# A helical minibinder on the surface of HyaE

On hydrogenase-1 expression protein HyaE from Rhodobacterales, the binder covered a surface formed by several helical segments and an adjoining loop. The binder had 66 residues and lay against this surface mainly through its first helix.

Target sequence: MTHPLVTRLTEEFGFPAFDDRVAFDAWRDRPGVQVAFVPGDAARNLETPDVAVILPELHMTFQRAFVVCVVGDGIERELRNETGVLKTPSLIFFRDGICLGGIARVRDWDDYMARIPRFLAARPAAEAPAVPTPAA

Starting binder sequence: SSEQDILEFIYDVKFQYREQAKEVKKSKSKEDKINLIKEFIQLAIIALINLIIKLIENEIKKKLSQ

Predicted structure:
């Protein structure tokens, strides 16, 4: 069941929603930084609306330096397992198709202000991307 | 929708309140605590004004689509 504030992300802010892995991969595999919002089960996860309300504020605060999508139930589990960002709600950061990590659950504003710039600047000069080690 | 706008206001004020409460706890001065509370009240008023503007815009859009 989709919370109204999660629906608002697509309806008001135009953030795409993906329930299909091929579509998500095509969107993610673009230049720049992509942020995938993983809402989790909003009926059981009380923090999902809290993250949903601040996500547009984060997008504006960083002057739209990243693009945002909403991850649908159909691909959520696979994405969580592949990235190692297991808790929801979460924000998972990608650059040039490579997972940089994520921020799970709602955080204090200063945590976002400390962590998001590191993801935005986490482009090493070297060409070799960090490949996440599978969690057994 | 107006439901989305109202919920956004509620959760935004909730988040702002949580942030302010943390800063008030960390403050060592009674004067600083009062100033932080005044700042939250100002932010809440701005958020309410923005909600009112959105609700008026929704009503105008509704009339224009008739």
């Amino acid at each position: 069941m989709t919370h109204p504030l999660v629906t608002r992300l697509t309806e008001e802010f135009g953030f795409p929603a993906f329930d299909d892995r091929v579509a998500f991969d095509a969107w993610r595999d673009r230049p720049g930084v992509q942020v995938a919002f993983v809402p989790g089960d909003a009926a059981r996860n009380l923090e999902t609306p809290d993250v949903a309300v601040i996500l547009p504020e984060l997008h504006m605060t960083f002057q739209r330096a990243f693009v945002v999508c909403v991850v649908g139930d159909g691909i959520e589990r696979e994405l969580r397992n592949e990235t190692g960002v297991l808790k929801t709600p979460s924000l998972i950061f990608f650059r040039d198709g490579i997972c940089l990590g994520g921020i799970a659950r709602v955080r204090d504003w200063d945590d976002y202000m400390a962590r998001i710039p590191r993801f935005l600047a986490a482009r090493p000069a070297a060409e070799a991307p960090a490949v996440p080690t599978p969690a057994a | 929708s107006s439901e989305q706008d109202i919920l956004e206001f509620i959760y935004d004020v909730k988040f702002q309140y949580r942030e302010q409460a943390k800063e008030v706890k960390k403050s060592k001065s009674k004067e600083d605590k009062i100033n932080l509370i005044k700042e939250f009240i100002q932010l809440a008023i701005i958020a309410l004004i923005n909600l009112i503007i959105k609700l008026i815009e929704n009503e105008i859009k509704k009339k224009l689509s008739q």

All structures, and all judgments of whether a change helped, harmed or preserved binding, were computed rather than measured. Each trial altered the parent, meaning the best design up to that point, and was compared with it.

## Along the first helix and across to the second

Trial 1 made the changes Q4V+E8A near the start of the binder's first helix. Q4 had rested on target P4 and R8 and hydrogen-bonded to target E11. Binder E8 had touched target V53 and formed a salt bridge with target R8, while lying near the like charge of target E57. With both changes applied, contact with the target was predicted to strengthen greatly, and the variant became the parent. Both smaller side chains packed against target R8. Relief of charge repulsion, or a lower cost of stripping water from polar groups, may have outweighed the lost bonds.

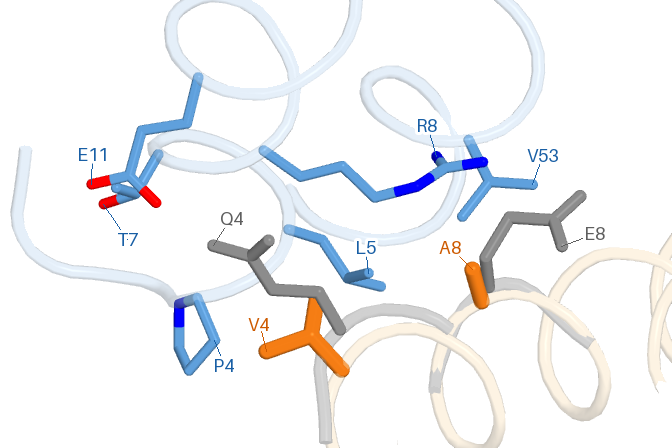
Q4V+E8A beside target P4, R8, E11 and V53, with old side chains gray, new ones orange and target residues blue. Each close-up shows one of several predicted models, with close polar atoms joined by dashes; the text goes by what most predictions agree on, which may be fewer bonds.

Trial 2 combined E19Y+K54G. Binder E19 had touched target D108, despite their like charges, and target W109, whose backbone it hydrogen-bonded. K54, on the binder's second helix, had paired with target E12. Calculations indicated that the changes disfavored complex formation. Y19 met only target D110, and G54 made no lasting contact. Losing either polar link could have been costly, and glycine also tends to destabilize helices.

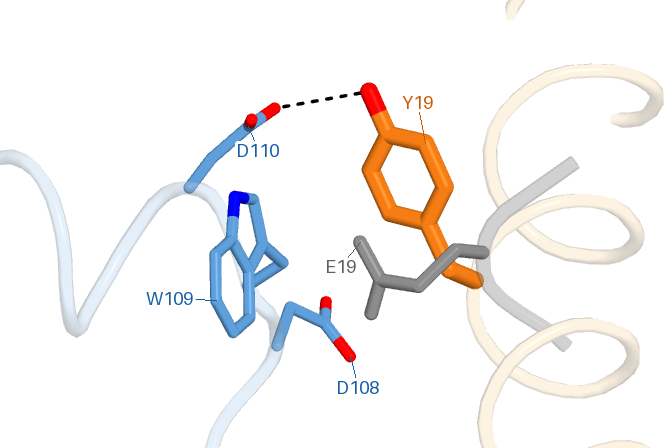
E19Y beside target D108, W109 and D110.

Trial 3 introduced Y11F+K54I. Binder Y11 had nestled among target L5, P49, D50 and V53, while K54 had bridged to target E12. The variant was predicted to perform far worse than the parent. F11 kept the same neighbors, but I54 did not engage the target. The missing salt bridge was a plausible cost, although the contacts did not explain so large a drop, and a role for the tyrosine hydroxyl remained possible.

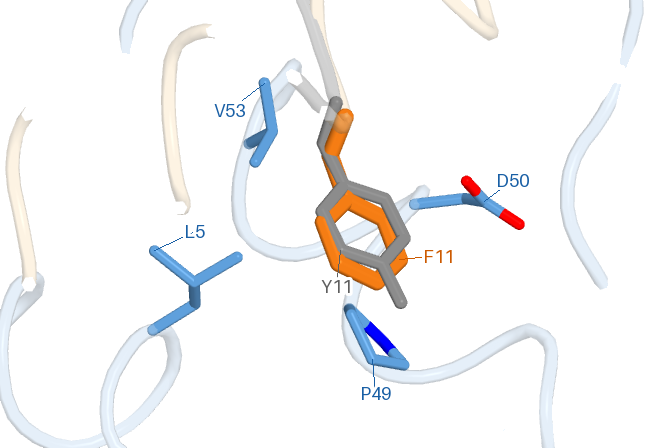
Y11F among target L5, P49, D50 and V53.

Trial 4, V4Y+A8Y, replaced the small binder residues lying against target R8. In the model, the pair seemed to hurt binding severely. The binder could no longer be placed reliably, so no new contacts could be assigned. Aromatic rings a helical turn apart may have been too bulky for this part of the surface.

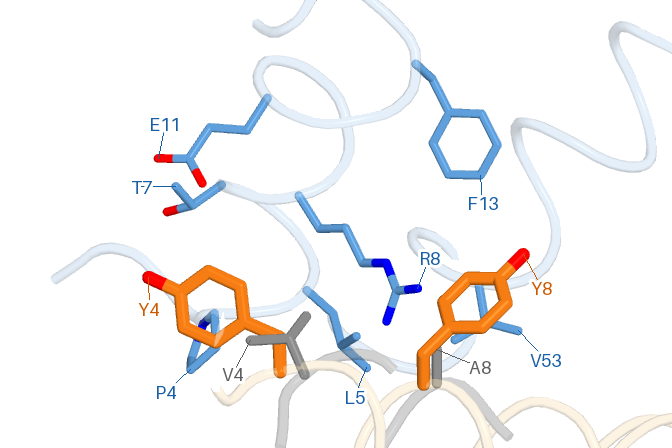
V4Y+A8Y with target P4, L5, R8, E11 and V53.

Trial 5 brought together V4Q+E19N+E23K+N50R. Binder V4 had touched target R8, E19 and E23 had faced the target acids D108 and D110 respectively, and binder N50 had lacked a steady partner. With these changes, binding was expected to strengthen, and all were carried forward. Q4 regained its starting contacts, and N19 kept the hydrogen bond to the target W109 backbone without bringing a negative charge. K23 formed a salt bridge with target D110, as did R50 with target E57. Better charge matching probably helped, though no single change could be credited.

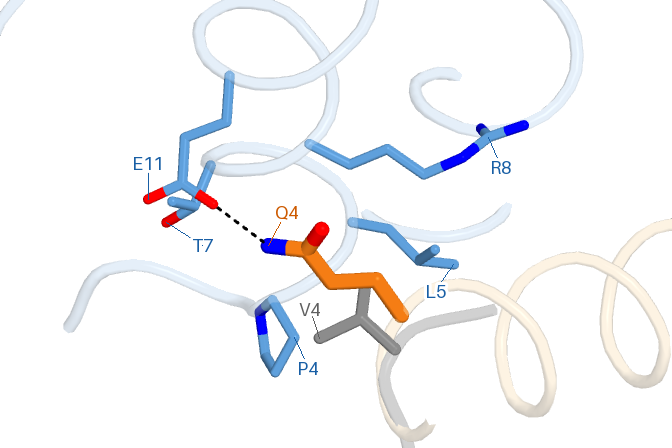
V4Q beside target P4, R8 and E11.

## The target's loop and amino-terminal helix

Trial 6 tested R18W+K22Y. Both original binder residues had formed salt bridges with target D108, and R18 had also touched target V106 and hydrogen-bonded to the target R107 backbone. The calculations showed complex formation becoming less favorable. Neither aromatic side chain found a stable partner, although binder F15 gained contact with target D108. The rings apparently could not replace polar groups beside this acidic loop residue.

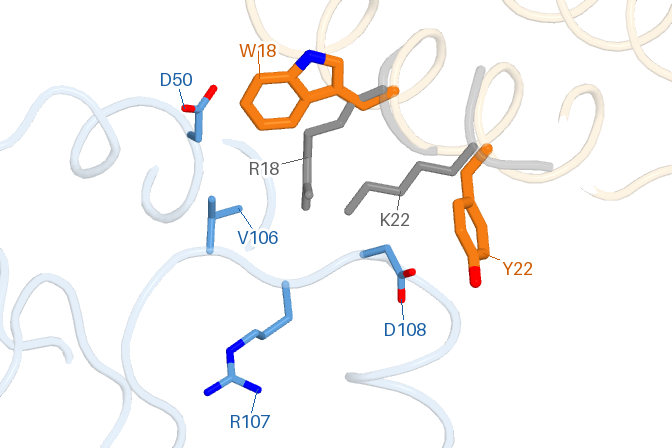
R18W+K22Y with target D50, V106, R107 and D108.

Trial 7 applied Q4Y+L7V. Binder Q4 had contacted target P4, R8 and E11, and L7 had covered target P4 and L5. Against the target, the modelled variant performed worse than the parent. Y4 reproduced the glutamine's contacts, including its hydrogen bond, whereas V7 reached only target L5. Valine's weaker preference for helices or tyrosine's bulk may have been responsible, but the trial did not separate them.

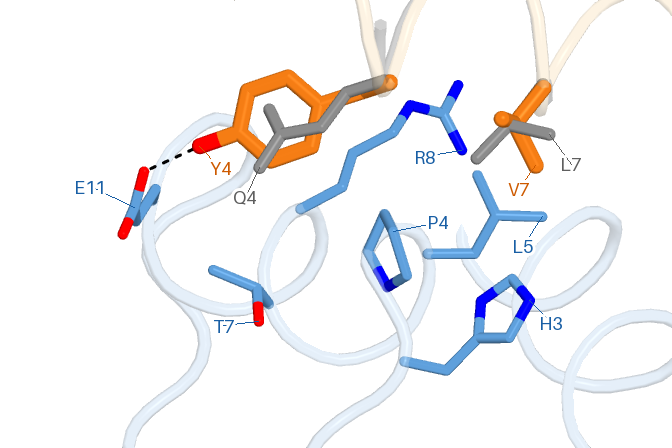
Q4Y+L7V beside target P4, L5, R8 and E11.

Trial 8 made Q4V+F15Y. Binder Q4 had again met target P4, R8 and E11, while F15 had sat against the hydrophobic target residues I54, V106 and W109. The pair seemed to help predicted binding and entered the parent. Y15 preserved the ring's packing, touched target D108, and hydrogen-bonded to the backbone of target R107 and W109. V4 touched only target R8, and binder L7 lost contact with target P4. The added hydrogen bonds offered one explanation, but valine could also have contributed.

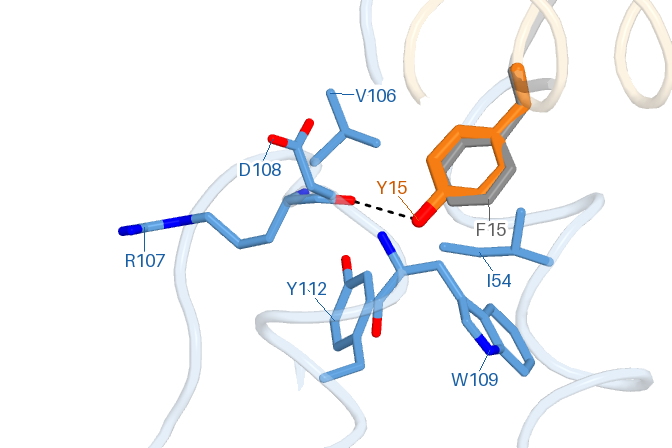
F15Y among target I54, V106, R107, D108 and W109.

## The middle of the interface

Trial 9 made the single change D12L, where the binder's aspartate had only grazed target V53. With leucine in place, contact with the target was predicted to strengthen, and this variant became the parent. L12 packed against target V53 and E57. Here the gain belonged to one change, which probably extended the nonpolar contact while removing a negative charge from an acidic neighborhood.

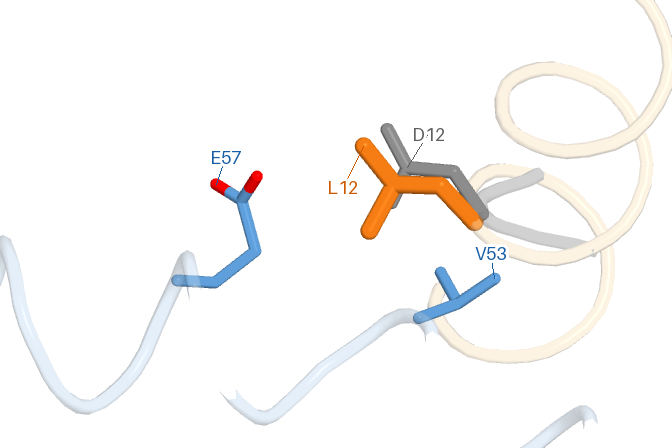
D12L beside target V53 and E57.

Trial 10 paired Y15Q+K54D. Binder Y15 had packed against target I54, V106 and W109 and bonded to the nearby backbone, and K54 had paired with target E12. Calculations indicated that the changes disfavored the complex. Q15 retained only target I54 and the bond to the target R107 backbone, while D54 set a like charge beside target E12. Binder N19 shifted from target D108 to W109 and D110, gaining hydrogen bonds that apparently did not offset the reduced packing and new repulsion.

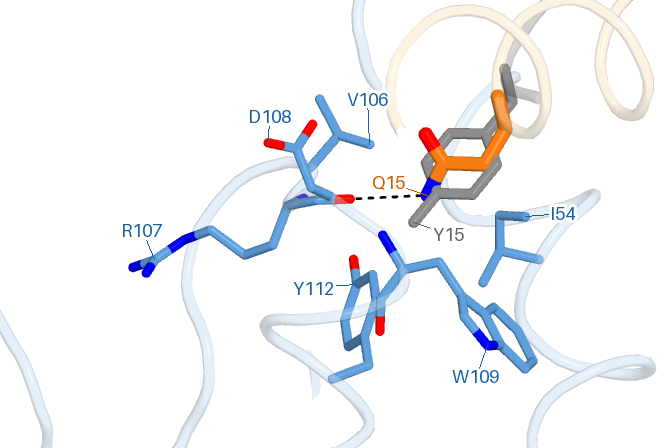
Y15Q with target I54, V106, R107 and W109.

Trial 11 introduced L7Q+Y15V. Binder L7 had touched target L5, and Y15 had spanned target I54, V106, R107 and W109. The variant was computed to perform far worse than the parent. Q7 still met target L5, but V15 reached only target I54 and made no hydrogen bonds, and binder N19 came away from target D108. Valine was probably too short to stand in for the ring, although the polar glutamine may have added to the penalty.

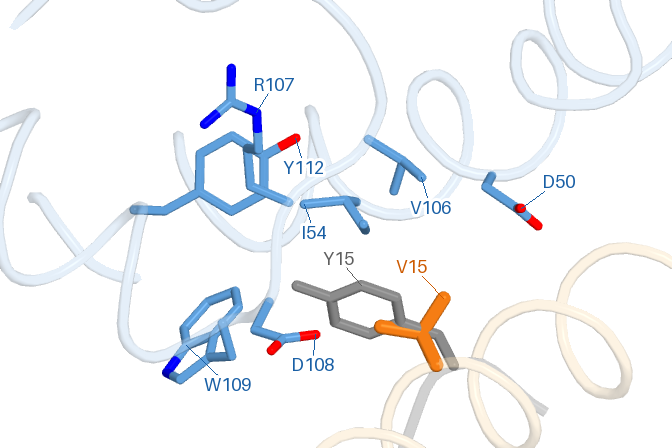
Y15V with target I54, V106, R107 and W109.

## The acids of the target's central helix

Trial 12, K14A+R50Y, replaced binder residues that had formed salt bridges with target D50 and E57, respectively. The pair seemed to hurt modelled binding badly. Neither replacement kept a steady contact, binder L12 parted from target E57, and binder K54 lost its bridge to target E12. These wider losses suggested that one or both positive charges had helped to hold the binder in position.

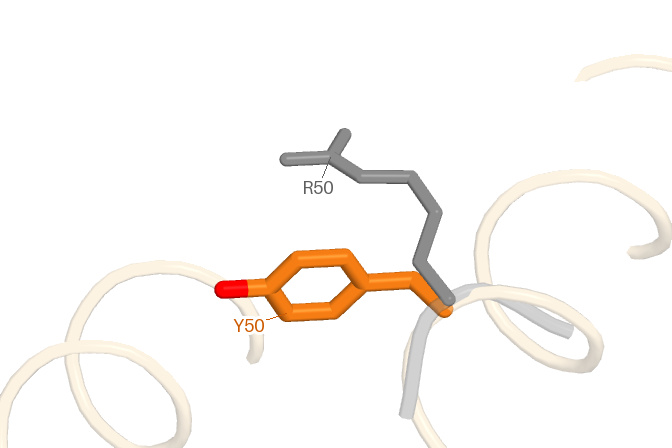
R50Y with the old binder laid onto the new pose and no target residue near enough to be drawn.

Trial 13 made R50K alone, exchanging the binder arginine that had paired with target E57. Binding was expected to persist essentially unchanged, and the parent was retained. K50 only brushed target E57. A well-formed salt bridge therefore appeared unnecessary here, at least while a positive charge remained nearby.

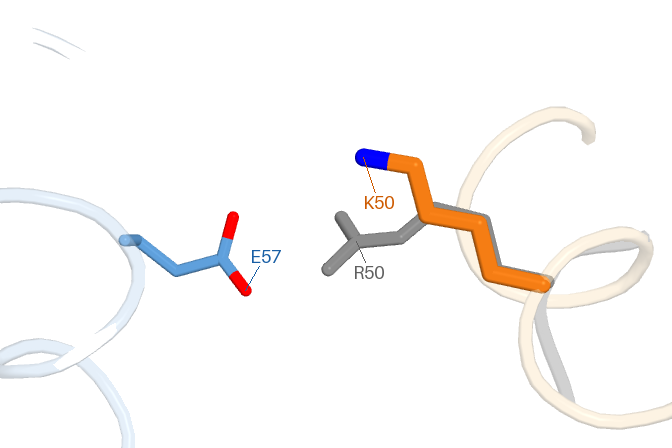
R50K beside target E57.

## The contact face of the first helix

Trial 14 tested V4T+Y15F. Binder V4 had rested on target P4 and R8, and Y15 had combined ring packing with bonds to the backbone of target R107 and W109. Calculations indicated that the pair was roughly neutral toward complex formation, and it was not adopted. T4 kept the valine's contacts, while F15 kept target I54, V106 and W109 but lost the hydrogen bonds. Unless threonine compensated, the ring mattered more than its hydroxyl, which cautioned against crediting those bonds for the gain in trial 8.

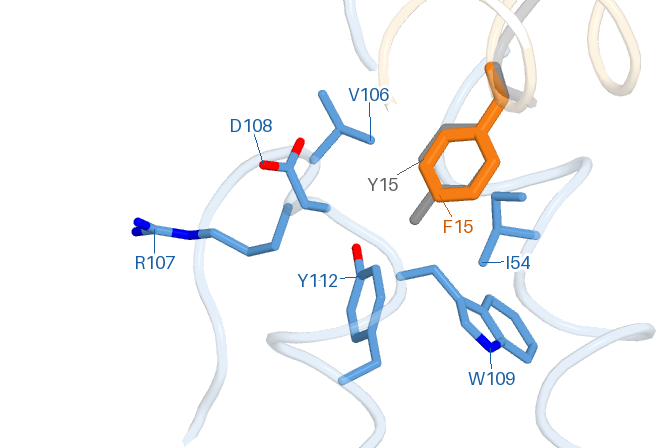
Y15F among target I54, V106, R107 and W109.

Trial 15, L7A, shortened the binder side chain lying against target L5. The variant was predicted to perform on par with the parent, which stayed in place. A7 scarcely reached target L5, so the leucine's packing seemed to contribute little. The setbacks in trials 7 and 11 thus more likely arose from the accompanying changes, or from the particular properties of valine and glutamine, than from the absence of leucine.

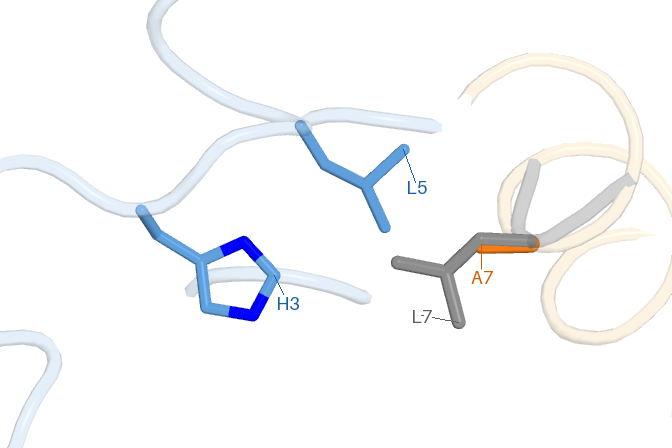
L7A beside target H3 and L5.

Trial 16 applied R18H+K22N. In this parent, binder R18 had bridged to target D50, and K22 had packed and paired with target D108. The changes seemed not to matter for predicted binding and were not carried forward. H18 lightly touched target D108, N22 hydrogen-bonded to it, and binder L12 lost contact with target V53. Set beside trial 6, this suggested that smaller polar residues could replace these charges where large aromatic ones could not.

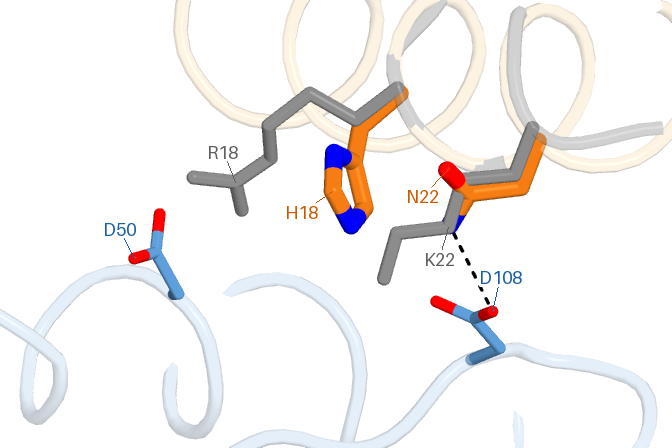
R18H+K22N with target D50 and D108.

Trial 17 combined A8S+K14R. Binder A8 had lain against target R8, and K14 had paired with target D50. With both changes applied, binding was expected to remain about the same, and the parent was kept. S8 and R14 preserved those interactions, although binder V4 lost target P4 and binder L12 lost target V53. Keeping position 8 small and position 14 positive was apparently sufficient.

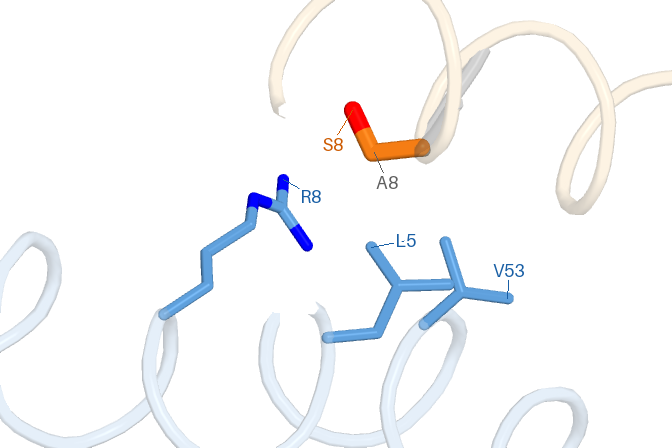
A8S beside target L5, R8 and V53.

## The interface as a whole

The best design overall came from trial 9 and differed from the start by Q4V+E8A+D12L+F15Y+E19N+E23K+N50R. It was predicted to bind far better than the starting design, and its interface was modelled with confidence.

Final binder sequence: SSEVDILAFIYLVKYQYRNQAKKVKKSKSKEDKINLIKEFIQLAIIALIRLIIKLIENEIKKKLSQ

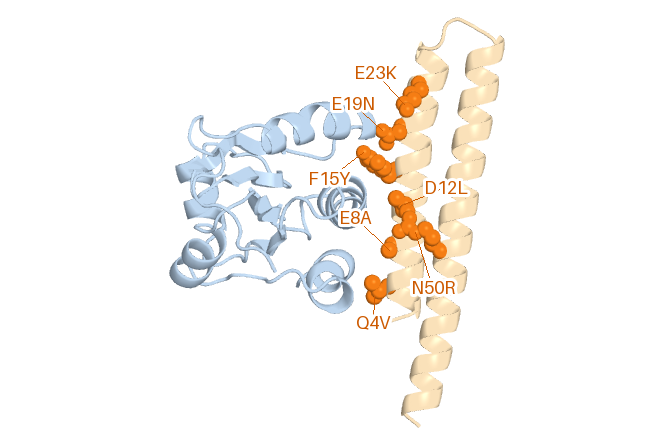
The whole final complex, with the target pale blue, the binder pale orange and side chains that differ from the start shown as orange spheres.

The predictions favored an aromatic and nonpolar center on the binder's first helix. Position 15 suited tyrosine or phenylalanine against target I54, V106 and W109, and position 12 suited leucine over target V53 and E57. Binder Y11 covered target L5, P49, D50 and V53 and seemed best retained, although it was never changed alone. Facing target R8, compact residues served well: valine or threonine at binder position 4, and alanine or serine at 8. Binder position 7 accepted leucine or alanine.

Around this center, the predictions favored positive or neutral polar partners for the target's acids. These included lysine or arginine at binder positions 14 and 50 for target D50 and E57, lysine at 23 and 54 for target D110 and E12, and asparagine at 19 beside target D108. Binder positions 18 and 22 tolerated smaller polar residues. Mostly on the evidence of combined changes, the features to avoid were acids facing acids, loss of the positive charges at binder positions 14, 50 and 54, removal of the ring at 15, and pairs of bulky aromatics at 4 and 8 or at 18 and 22.